Side-chain swaps in a nanobody against a SpoVG family protein

The target is a SpoVG family protein from unclassified Candidatus Peregrinibacteria, possibly a single domain of it.

Target sequence: MTDFQISDVRIIPVHPNGGLVAFASCIINRKLYLSSIAIHKKLDGSGLRLTYPTKKGSGKDFTIFHPLEPSLSKTMEEAVFAEYQRLYD

Starting nanobody, numbered sequentially along the chain: QVQLQESGGGLVQAGGSLRVSCAASGRTLSDYNVAWFRQAPGKEREFLAAMLASNTELYGDSVRGRFTISRDYAKNSVDLQLDGLRPEDTAVYYCAATDSRNYNLREEFFDYWGQGTQVTVSS

This is the structural model for those sequences.
């Protein structure tokens, strides 16, 4: 069974705007660099969420990348939120 | 309950390397979020690196690129390889662990601590 490893998490804070508080980057399995992952504070104060970068196409937005497996999505969230909270909580 | 014991500290010349190890008894350490901190005299405890139960690796900016965290399943340990050591790395190095569901990695949120191992770097 192949698990995902997240490393080299970096956080770039921004002036809050509509819940957006920072962007993140990380490396998956020491081989794939991902960046421009947006970190949002939920307006109800219940926590953080991630959104993945998008590009406009004809008539709609589509992601440039996003995790396909729930387990990867959860692992990325845990890694990014742990680093964000350590630095800026 | 988990009990943590650091080892591998000592005296080393500037530019040298050491490997510090955090071994656990009582519980399997890979089920915890584990971090290394250090504290120099007169300074606050500083976050160095973490190994989450998910195998996520996090590093403090002051040590990024020089220190490497890793897991040794056979020894039930989380190790920190200290390379490119400088006199300002002189400190007591502490291992800490908390529940895998706790993602707040500030020192006050860690439940279990080792006693520390001294690392001294001479010029």
């Amino acid at each position: 069974m192949t698990d995902f490893q997240i490393s080299d998490v970096r956080i770039i804070p921004v002036h809050p705007n509509g819940g957006l508080v920072a962007f993140a980057s990380c490396i998956i399995n020491r081989k794939l660099y991902l960046s421009s992952i947006a970190i949002h504070k939920k307006l109800d104060g219940s926590g953080l969420r991630l959104t993945y970068p998008t590009k406009k196409g004809s008539g709609k937005d589509f992601t440039i990348f996003h995790p396909l497996e729930p387990s990867l999505s959860k692992t990325m969230e845990e890694a990014v939120f742990a680093e964000y909270q350590r630095l800026y909580d | 309950q988990v009990q943590l014991q650091e080892s591998g500290g000592g005296l080393v010349q500037a530019g040298g390397s050491l490997r510090v190890s955090c071994a656990a008894s009582g519980r399997t350490l890979s089920d915890y979020n584990v971090a290394w901190f250090r504290q120099a005299p007169g300074k606050e405890r500083e976050f160095l690196a973490a190994m989450l139960a998910s195998n996520t690796e996090l590093y403090g900016d002051s040590v990024r690129g020089r220190f490497t965290i890793s897991r040794d399943y056979a020894k039930n340990s989380v190790d920190l390889q200290l390379d490119g050591l400088r006199p300002e790395d002189t400190a007591v190095y502490y291992c800490a662990a908390t529940d895998s569901r706790n993602y707040n990695l500030r020192e006050e949120f860690f439940d279990y601590w080792g006693q520390g191992t001294q690392v001294t770097v001479s010029s």

All structures and outcomes here come from computed predictions, not from measurements of binding.

Design 1. The swap p.Asn104Ser shortens a polar residue in the nanobody's CDR3, where asparagine only grazes the target's Gln85 and Asp89. Predicted affinity is much lower than for the starting design. Ser104 makes no lasting contact, although the binder's Arg106 gains a hydrogen bond to the backbone of the target's Asp89. The contacts hardly explain so large a drop; perhaps asparagine helps shape the loop.

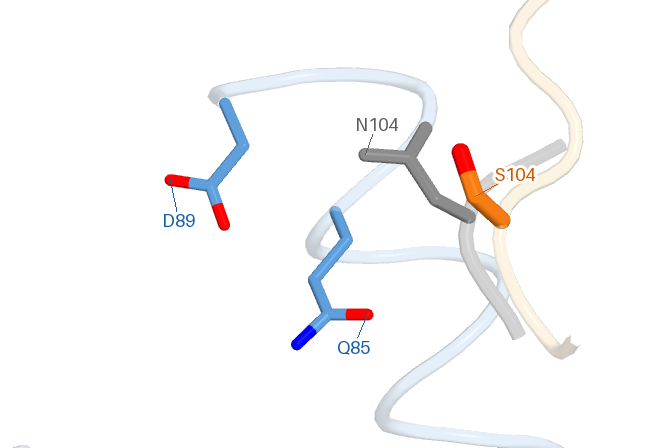
Close-up of p.Asn104Ser, with the old side chain in gray, the new one in orange and the target's Gln85 and Asp89 in blue. Only one of the repeated predictions is pictured each time, with dashes for its possible hydrogen bonds; the text follows the consensus of the predictions, so the two can differ.

Design 2. Returning to the starting sequence, p.Tyr103Ile replaces a CDR3 tyrosine that hydrogen-bonds to the target's Glu78 and rests against it. This design is more likely to bind, by the model, and becomes the best so far. Ile103 lies against Glu78, Phe81 and Ala82 on a target helix. Glu78 also finds new partners in CDR2, packing against Leu52 and accepting a hydrogen bond from Ser54. A compact, nonpolar side chain probably fits this patch better than a ring.

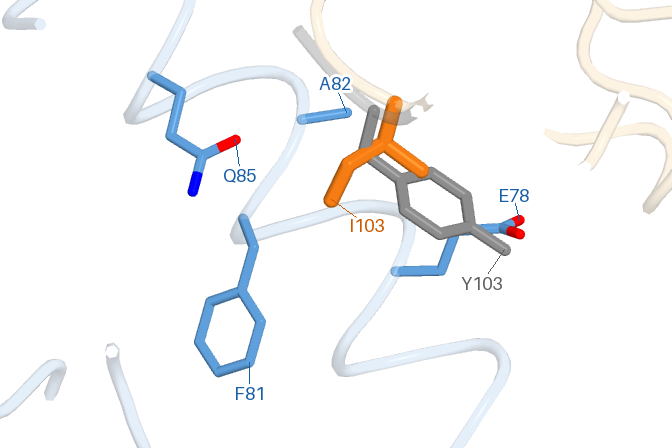
Close-up of p.Tyr103Ile with the target's Glu78, Phe81, Ala82 and Gln85.

Design 3. With Ile103 carried forward, p.Asn55Gly removes a CDR2 side chain at a position that lightly touches the target's Gln5 and Ile6. The variant is expected to be a much weaker binder than the best design so far, and the model cannot place it reliably. Since the lost contacts are faint, a plausible cause is that glycine makes the loop too flexible.

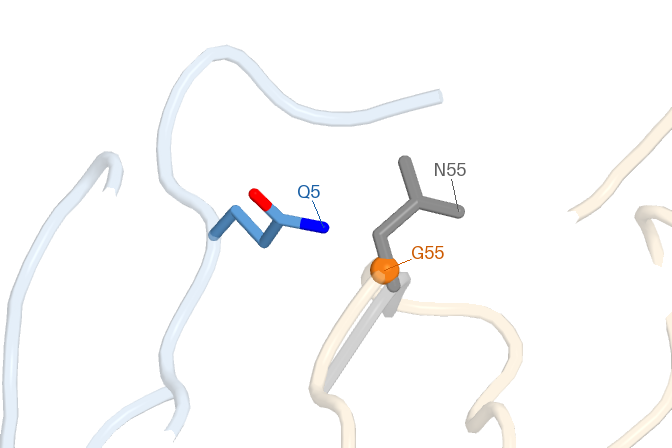
Close-up of p.Asn55Gly with the target's Gln5.

Design 4. In CDR3, p.Leu105Asp puts a negative charge in place of a leucine that leans on the target's Ala82. Predicted affinity falls far below that of the best design so far. The nanobody docks differently, with Asp105 forming a salt bridge to the target's Arg10 and packing against its Ile12. A carboxylate is probably unwelcome beside alanine's methyl group, and a salt bridge in another pose need not compensate.

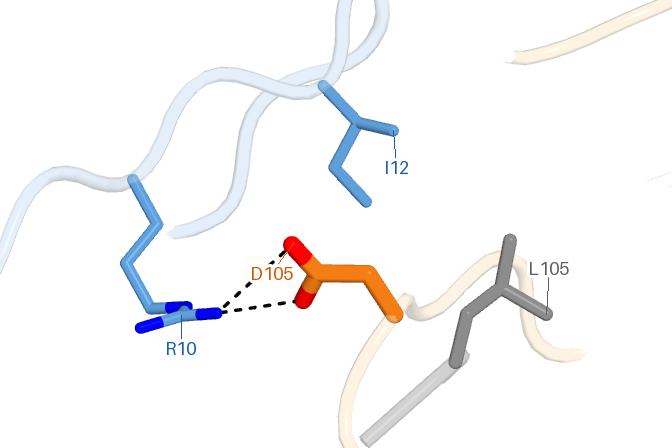
Close-up of p.Leu105Asp with the target's Arg10 and Ile12, the old binder laid onto the new pose.

Design 5. The swap p.Glu57Gln neutralizes a CDR2 glutamate that hydrogen-bonds to the target's Gln5, pairs backbone to backbone with its Ile6 and forms a salt bridge with its Arg30. By the model, the result is less likely to bind than the best design so far. Only the backbone bond survives. Glutamine has the same reach but no charge, which suggests that the attraction to Arg30 matters.

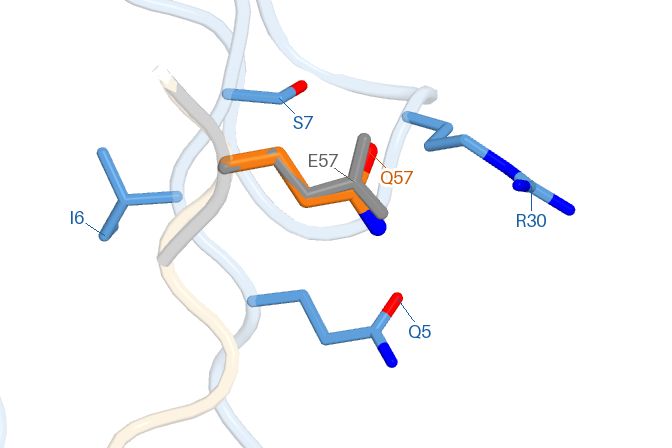
Close-up of p.Glu57Gln with the target's Gln5, Ile6, Ser7 and Arg30.

Design 6. Also in CDR2, p.Ser54Gly deletes the side chain of the serine that hydrogen-bonds to the target's Glu78. Against the best design so far, predicted affinity is far lower. No dependable pose emerges. Losing the hydroxyl may contribute, as may the extra freedom glycine gives the backbone.

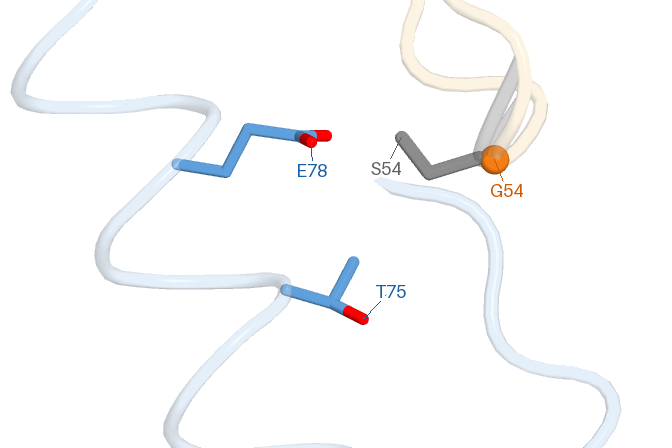
Close-up of p.Ser54Gly with the target's Thr75 and Glu78, the variant laid onto the earlier design's pose.

Design 7. With p.Leu58Gly, CDR2 gives up the side chain that packs against the target's Val9. A much weaker binder than the best design so far is expected, and its position on the target is uncertain. Leucine against valine buries nonpolar surface away from water, and glycine presumably leaves that space empty.

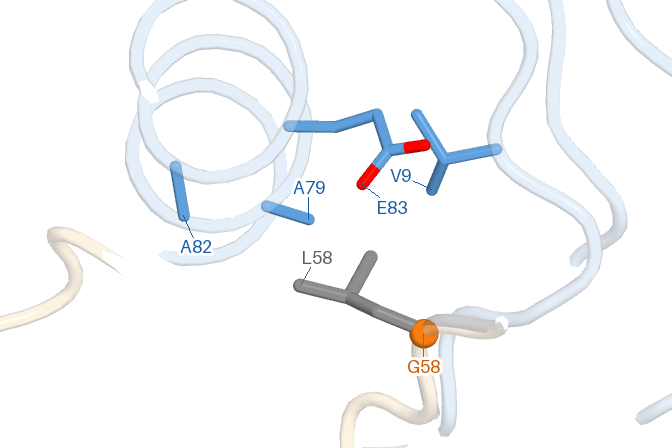
Close-up of p.Leu58Gly with the target's Val9, Ala79, Ala82 and Glu83, the variant laid onto the earlier design's pose.

Design 8. The swap p.Ser54Pro places a rigid ring where the binder's serine bonds to the target's Glu78. The model makes binding far less likely than for the best design so far and again settles on no pose. Proline lacks both a hydroxyl and a backbone NH. With flexible and rigid replacements both faring poorly, serine may be needed for its hydrogen bonding, the loop shape it allows, or both.

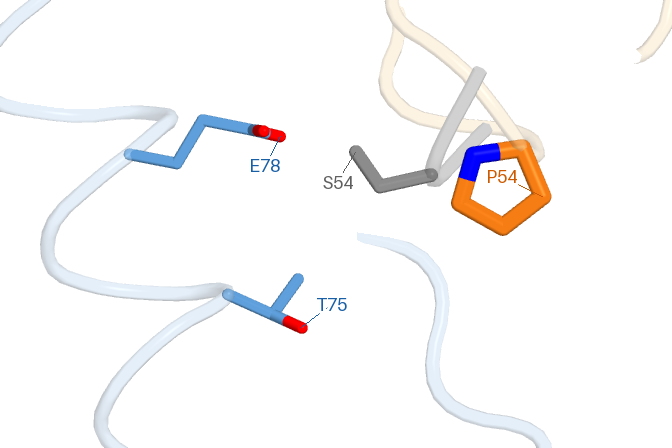
Close-up of p.Ser54Pro with the target's Thr75 and Glu78, the variant laid onto the earlier design's pose.

Design 9. A charge reversal, p.Glu108Arg, alters a CDR3 residue that has no persistent contact with the target. Predicted affinity is higher, making this the best design so far. Arg108 also stays clear of the target, so contacts do not explain the gain. Longer-range electrostatics or a change in the loop's preferred shape could be responsible.

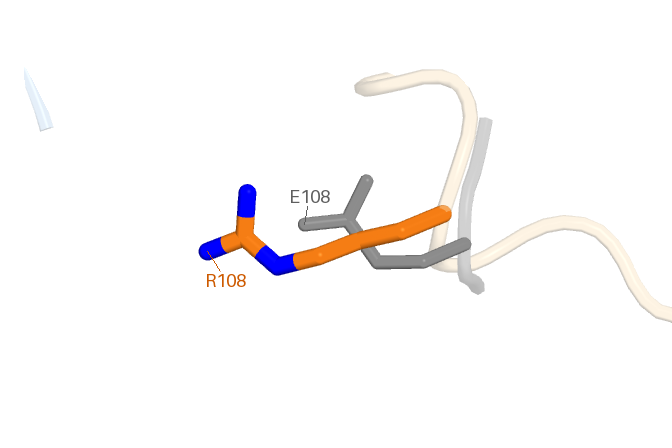
Close-up of p.Glu108Arg, with no target residue near enough to be drawn.

Design 10. Ile103 and Arg108 are now both carried forward. The swap p.Glu57Asp shortens the binder's glutamate, which here touches the target's Ser7 as well as bonding to Gln5, Ile6 and Arg30. This is expected to be a far weaker binder than the best design so far. Asp57 retains just the backbone bond to Ile6, and the binder's Ser54 lets go of the target's Glu78. Taken with the glutamine variant, this suggests the position needs both charge and reach.

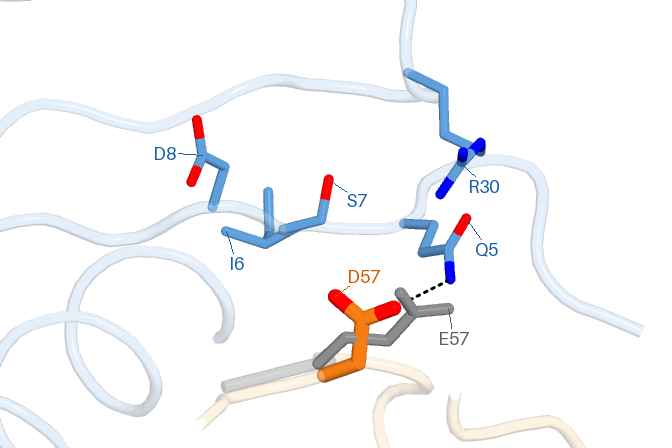
Close-up of p.Glu57Asp with the target's Gln5, Ile6, Ser7, Asp8 and Arg30.

Design 11. In CDR3, p.Ile103Leu moves the branch point of the side chain resting on the target's Glu78, Phe81 and Ala82. Predicted affinity is about unchanged, and the best design so far keeps isoleucine. Leu103 covers Glu78 and Ala82 but not Phe81. Elsewhere, the binder's Ser54 loses its bond to Glu78, while its Arg106 gains one to the backbone of the target's Arg86. Either aliphatic shape seems acceptable, and neither lost contact appears indispensable.

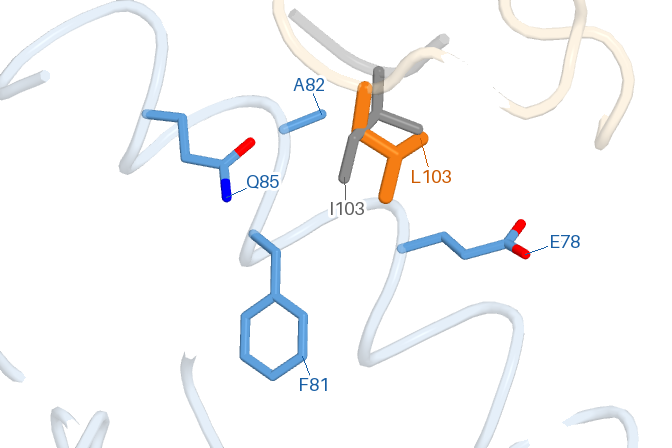
Close-up of p.Ile103Leu with the target's Glu78, Phe81, Ala82 and Gln85.

Design 12. The swap p.Asn55Gln lengthens a CDR2 residue whose backbone now hydrogen-bonds to the target's Gln5. By the model, it is about as likely to bind as the best design so far, which retains asparagine. Gln55 makes the same bond. A contact through the backbone can plausibly tolerate a longer side chain, provided the loop holds its shape, as it may not with glycine.

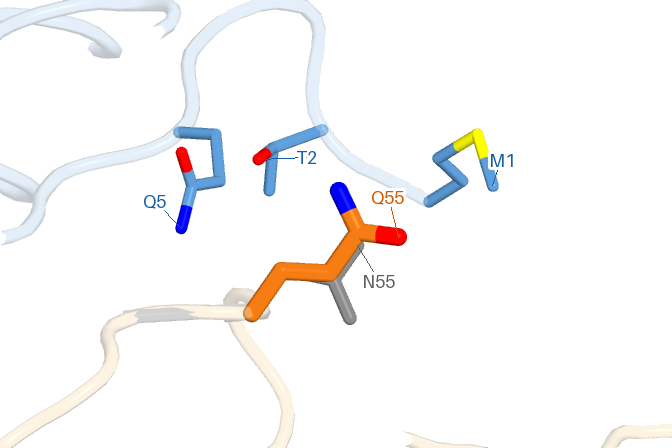
Close-up of p.Asn55Gln with the target's Met1, Thr2 and Gln5.

Design 13. With p.Ile103Gln, a polar amide replaces the binder's hydrocarbon side chain against the target's Glu78, Phe81 and Ala82. The expectation is a weaker binder than the best design so far. Gln103 merely brushes those residues and nearby Gln85. An amide is costly to take out of water, so it probably settles less readily onto this patch than isoleucine or leucine.

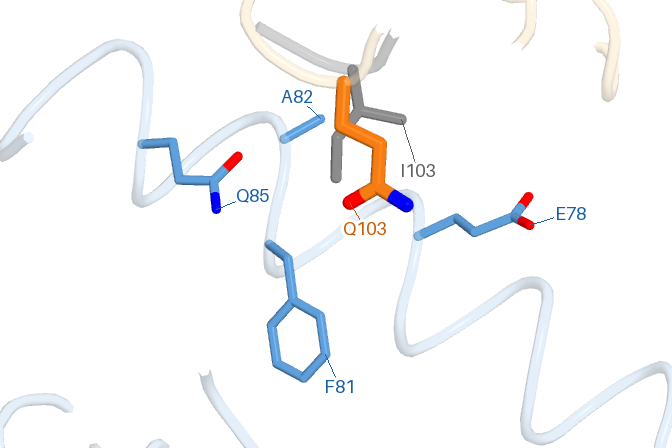
Close-up of p.Ile103Gln with the target's Glu78, Phe81, Ala82 and Gln85.

Design 14. The swap p.Leu58Gln makes the same kind of change in CDR2, at the leucine touching the target's Val9. Predicted affinity is lower than for the best design so far. Yet Gln58 packs against the target's Val9 and Glu83, hydrogen-bonding to the backbone of the first and also to the second. The binder's Glu57 and Arg106 add bonds to the target backbone at Asp8 and Arg86, respectively. These additions do not explain the decline; they may simply fail to repay the cost of burying a polar group.

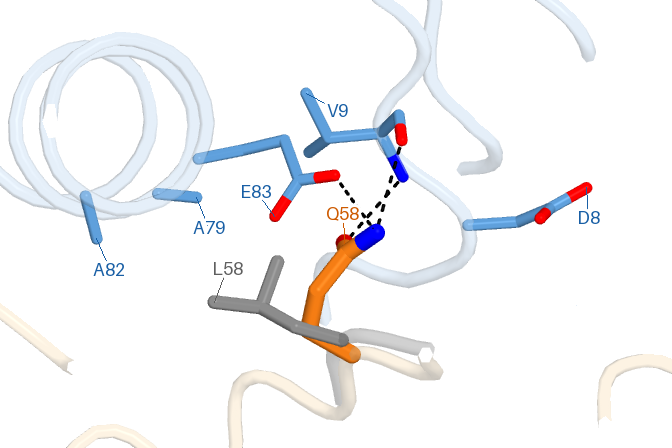
Close-up of p.Leu58Gln with the target's Asp8, Val9, Ala79, Ala82 and Glu83.

Design 15. At the same binder position, p.Leu58Val sets a shorter nonpolar side chain opposite the target's Val9. Binding is much less likely than for the best design so far, by the model, and no trustworthy pose is found. Valine branches next to the backbone and may be unable to reach the target. Since glycine and valine both fare worse than glutamine, length seems to matter most here, with nonpolar character an added benefit.

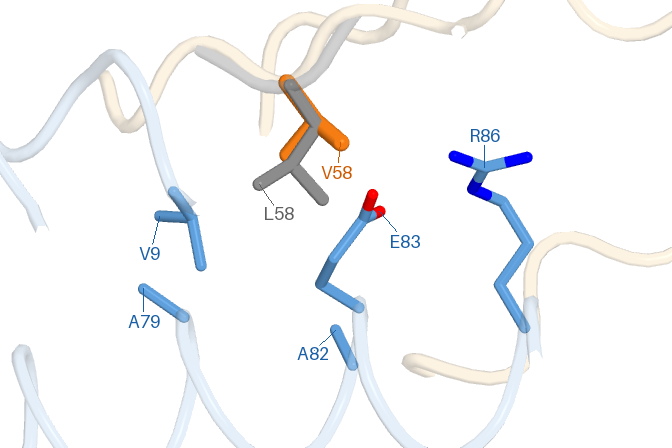
Close-up of p.Leu58Val with the target's Val9, Ala79, Ala82, Glu83 and Arg86, the variant laid onto the earlier design's pose.

Design 16. The swap p.Ile103Phe brings an aromatic ring to the CDR3 position that contacts the target's Glu78, Phe81 and Ala82. Relative to the best design so far, predicted affinity drops. Phe103 touches Glu78 and Ala82 but misses Phe81, and the binder's Ser54 loses its bond to Glu78. Leucine shows the same losses without a penalty, so they cannot be the whole explanation. As tyrosine also trails isoleucine, a bulky, flat ring probably fits poorly.

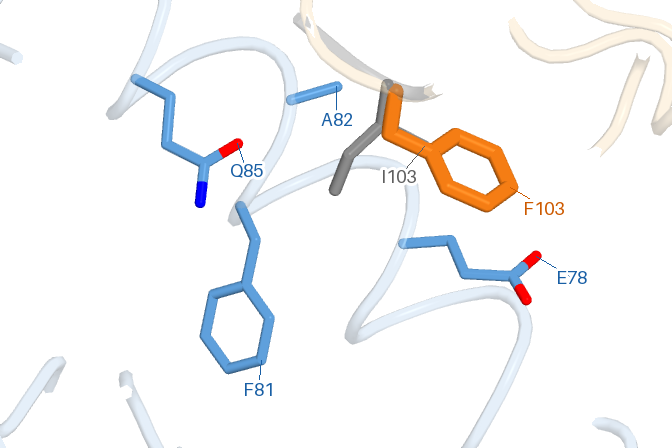
Close-up of p.Ile103Phe with the target's Glu78, Phe81, Ala82 and Gln85.

The best design overall is design 9, which carries p.Tyr103Ile and p.Glu108Arg. It is expected to be a much stronger binder than the starting nanobody, and the model is confident of its interface.

Final sequence: QVQLQESGGGLVQAGGSLRVSCAASGRTLSDYNVAWFRQAPGKEREFLAAMLASNTELYGDSVRGRFTISRDYAKNSVDLQLDGLRPEDTAVYYCAATDSRNINLRERFFDYWGQGTQVTVSS

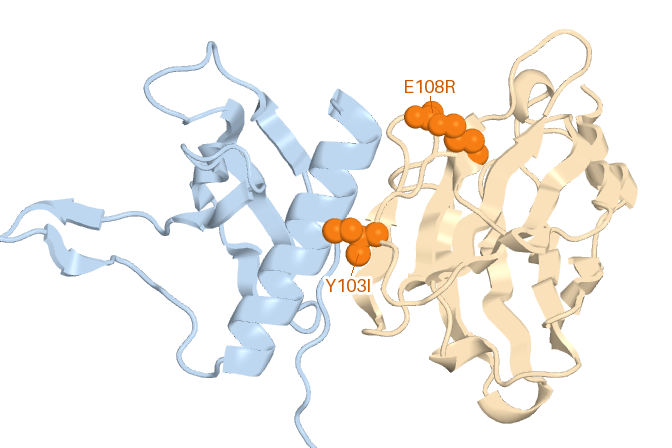
The whole final complex, with the target in pale blue, the binder in pale orange and the side chains that differ from the start as orange spheres.

The predictions favor a binder that engages both the target's stretch from Gln5 to Arg10 and its helix around Glu78 to Arg86. Along the first, CDR2 does best with glutamate at 57, long enough and charged to pair with the target's Arg30, and leucine at 58 against the target's Val9. Binder position 55 accepts asparagine or glutamine. The binder's Thr56 packs against Ile6 and Ala79, and its framework Arg64 forms a salt bridge with Asp8, though neither binder residue is varied here.

On the helix, the predictions favor isoleucine or leucine at binder position 103, over the target's Glu78 and Ala82, with serine at 54 near Glu78. The binder's Leu52, Phe47 and Arg106 add untested contacts with Glu78, Arg86 and the Gln85 to Asp89 region, respectively. Elsewhere in CDR3, asparagine is preferred to serine at 104, leucine to aspartate at 105, and arginine to glutamate at 108.

By the model, the binder should avoid glycine at 54, 55 or 58, proline at 54, a shortened or neutral residue at 57, a short or polar one at 58, and an aromatic ring or amide at 103. Extra hydrogen bonds alone do not ensure higher predicted affinity.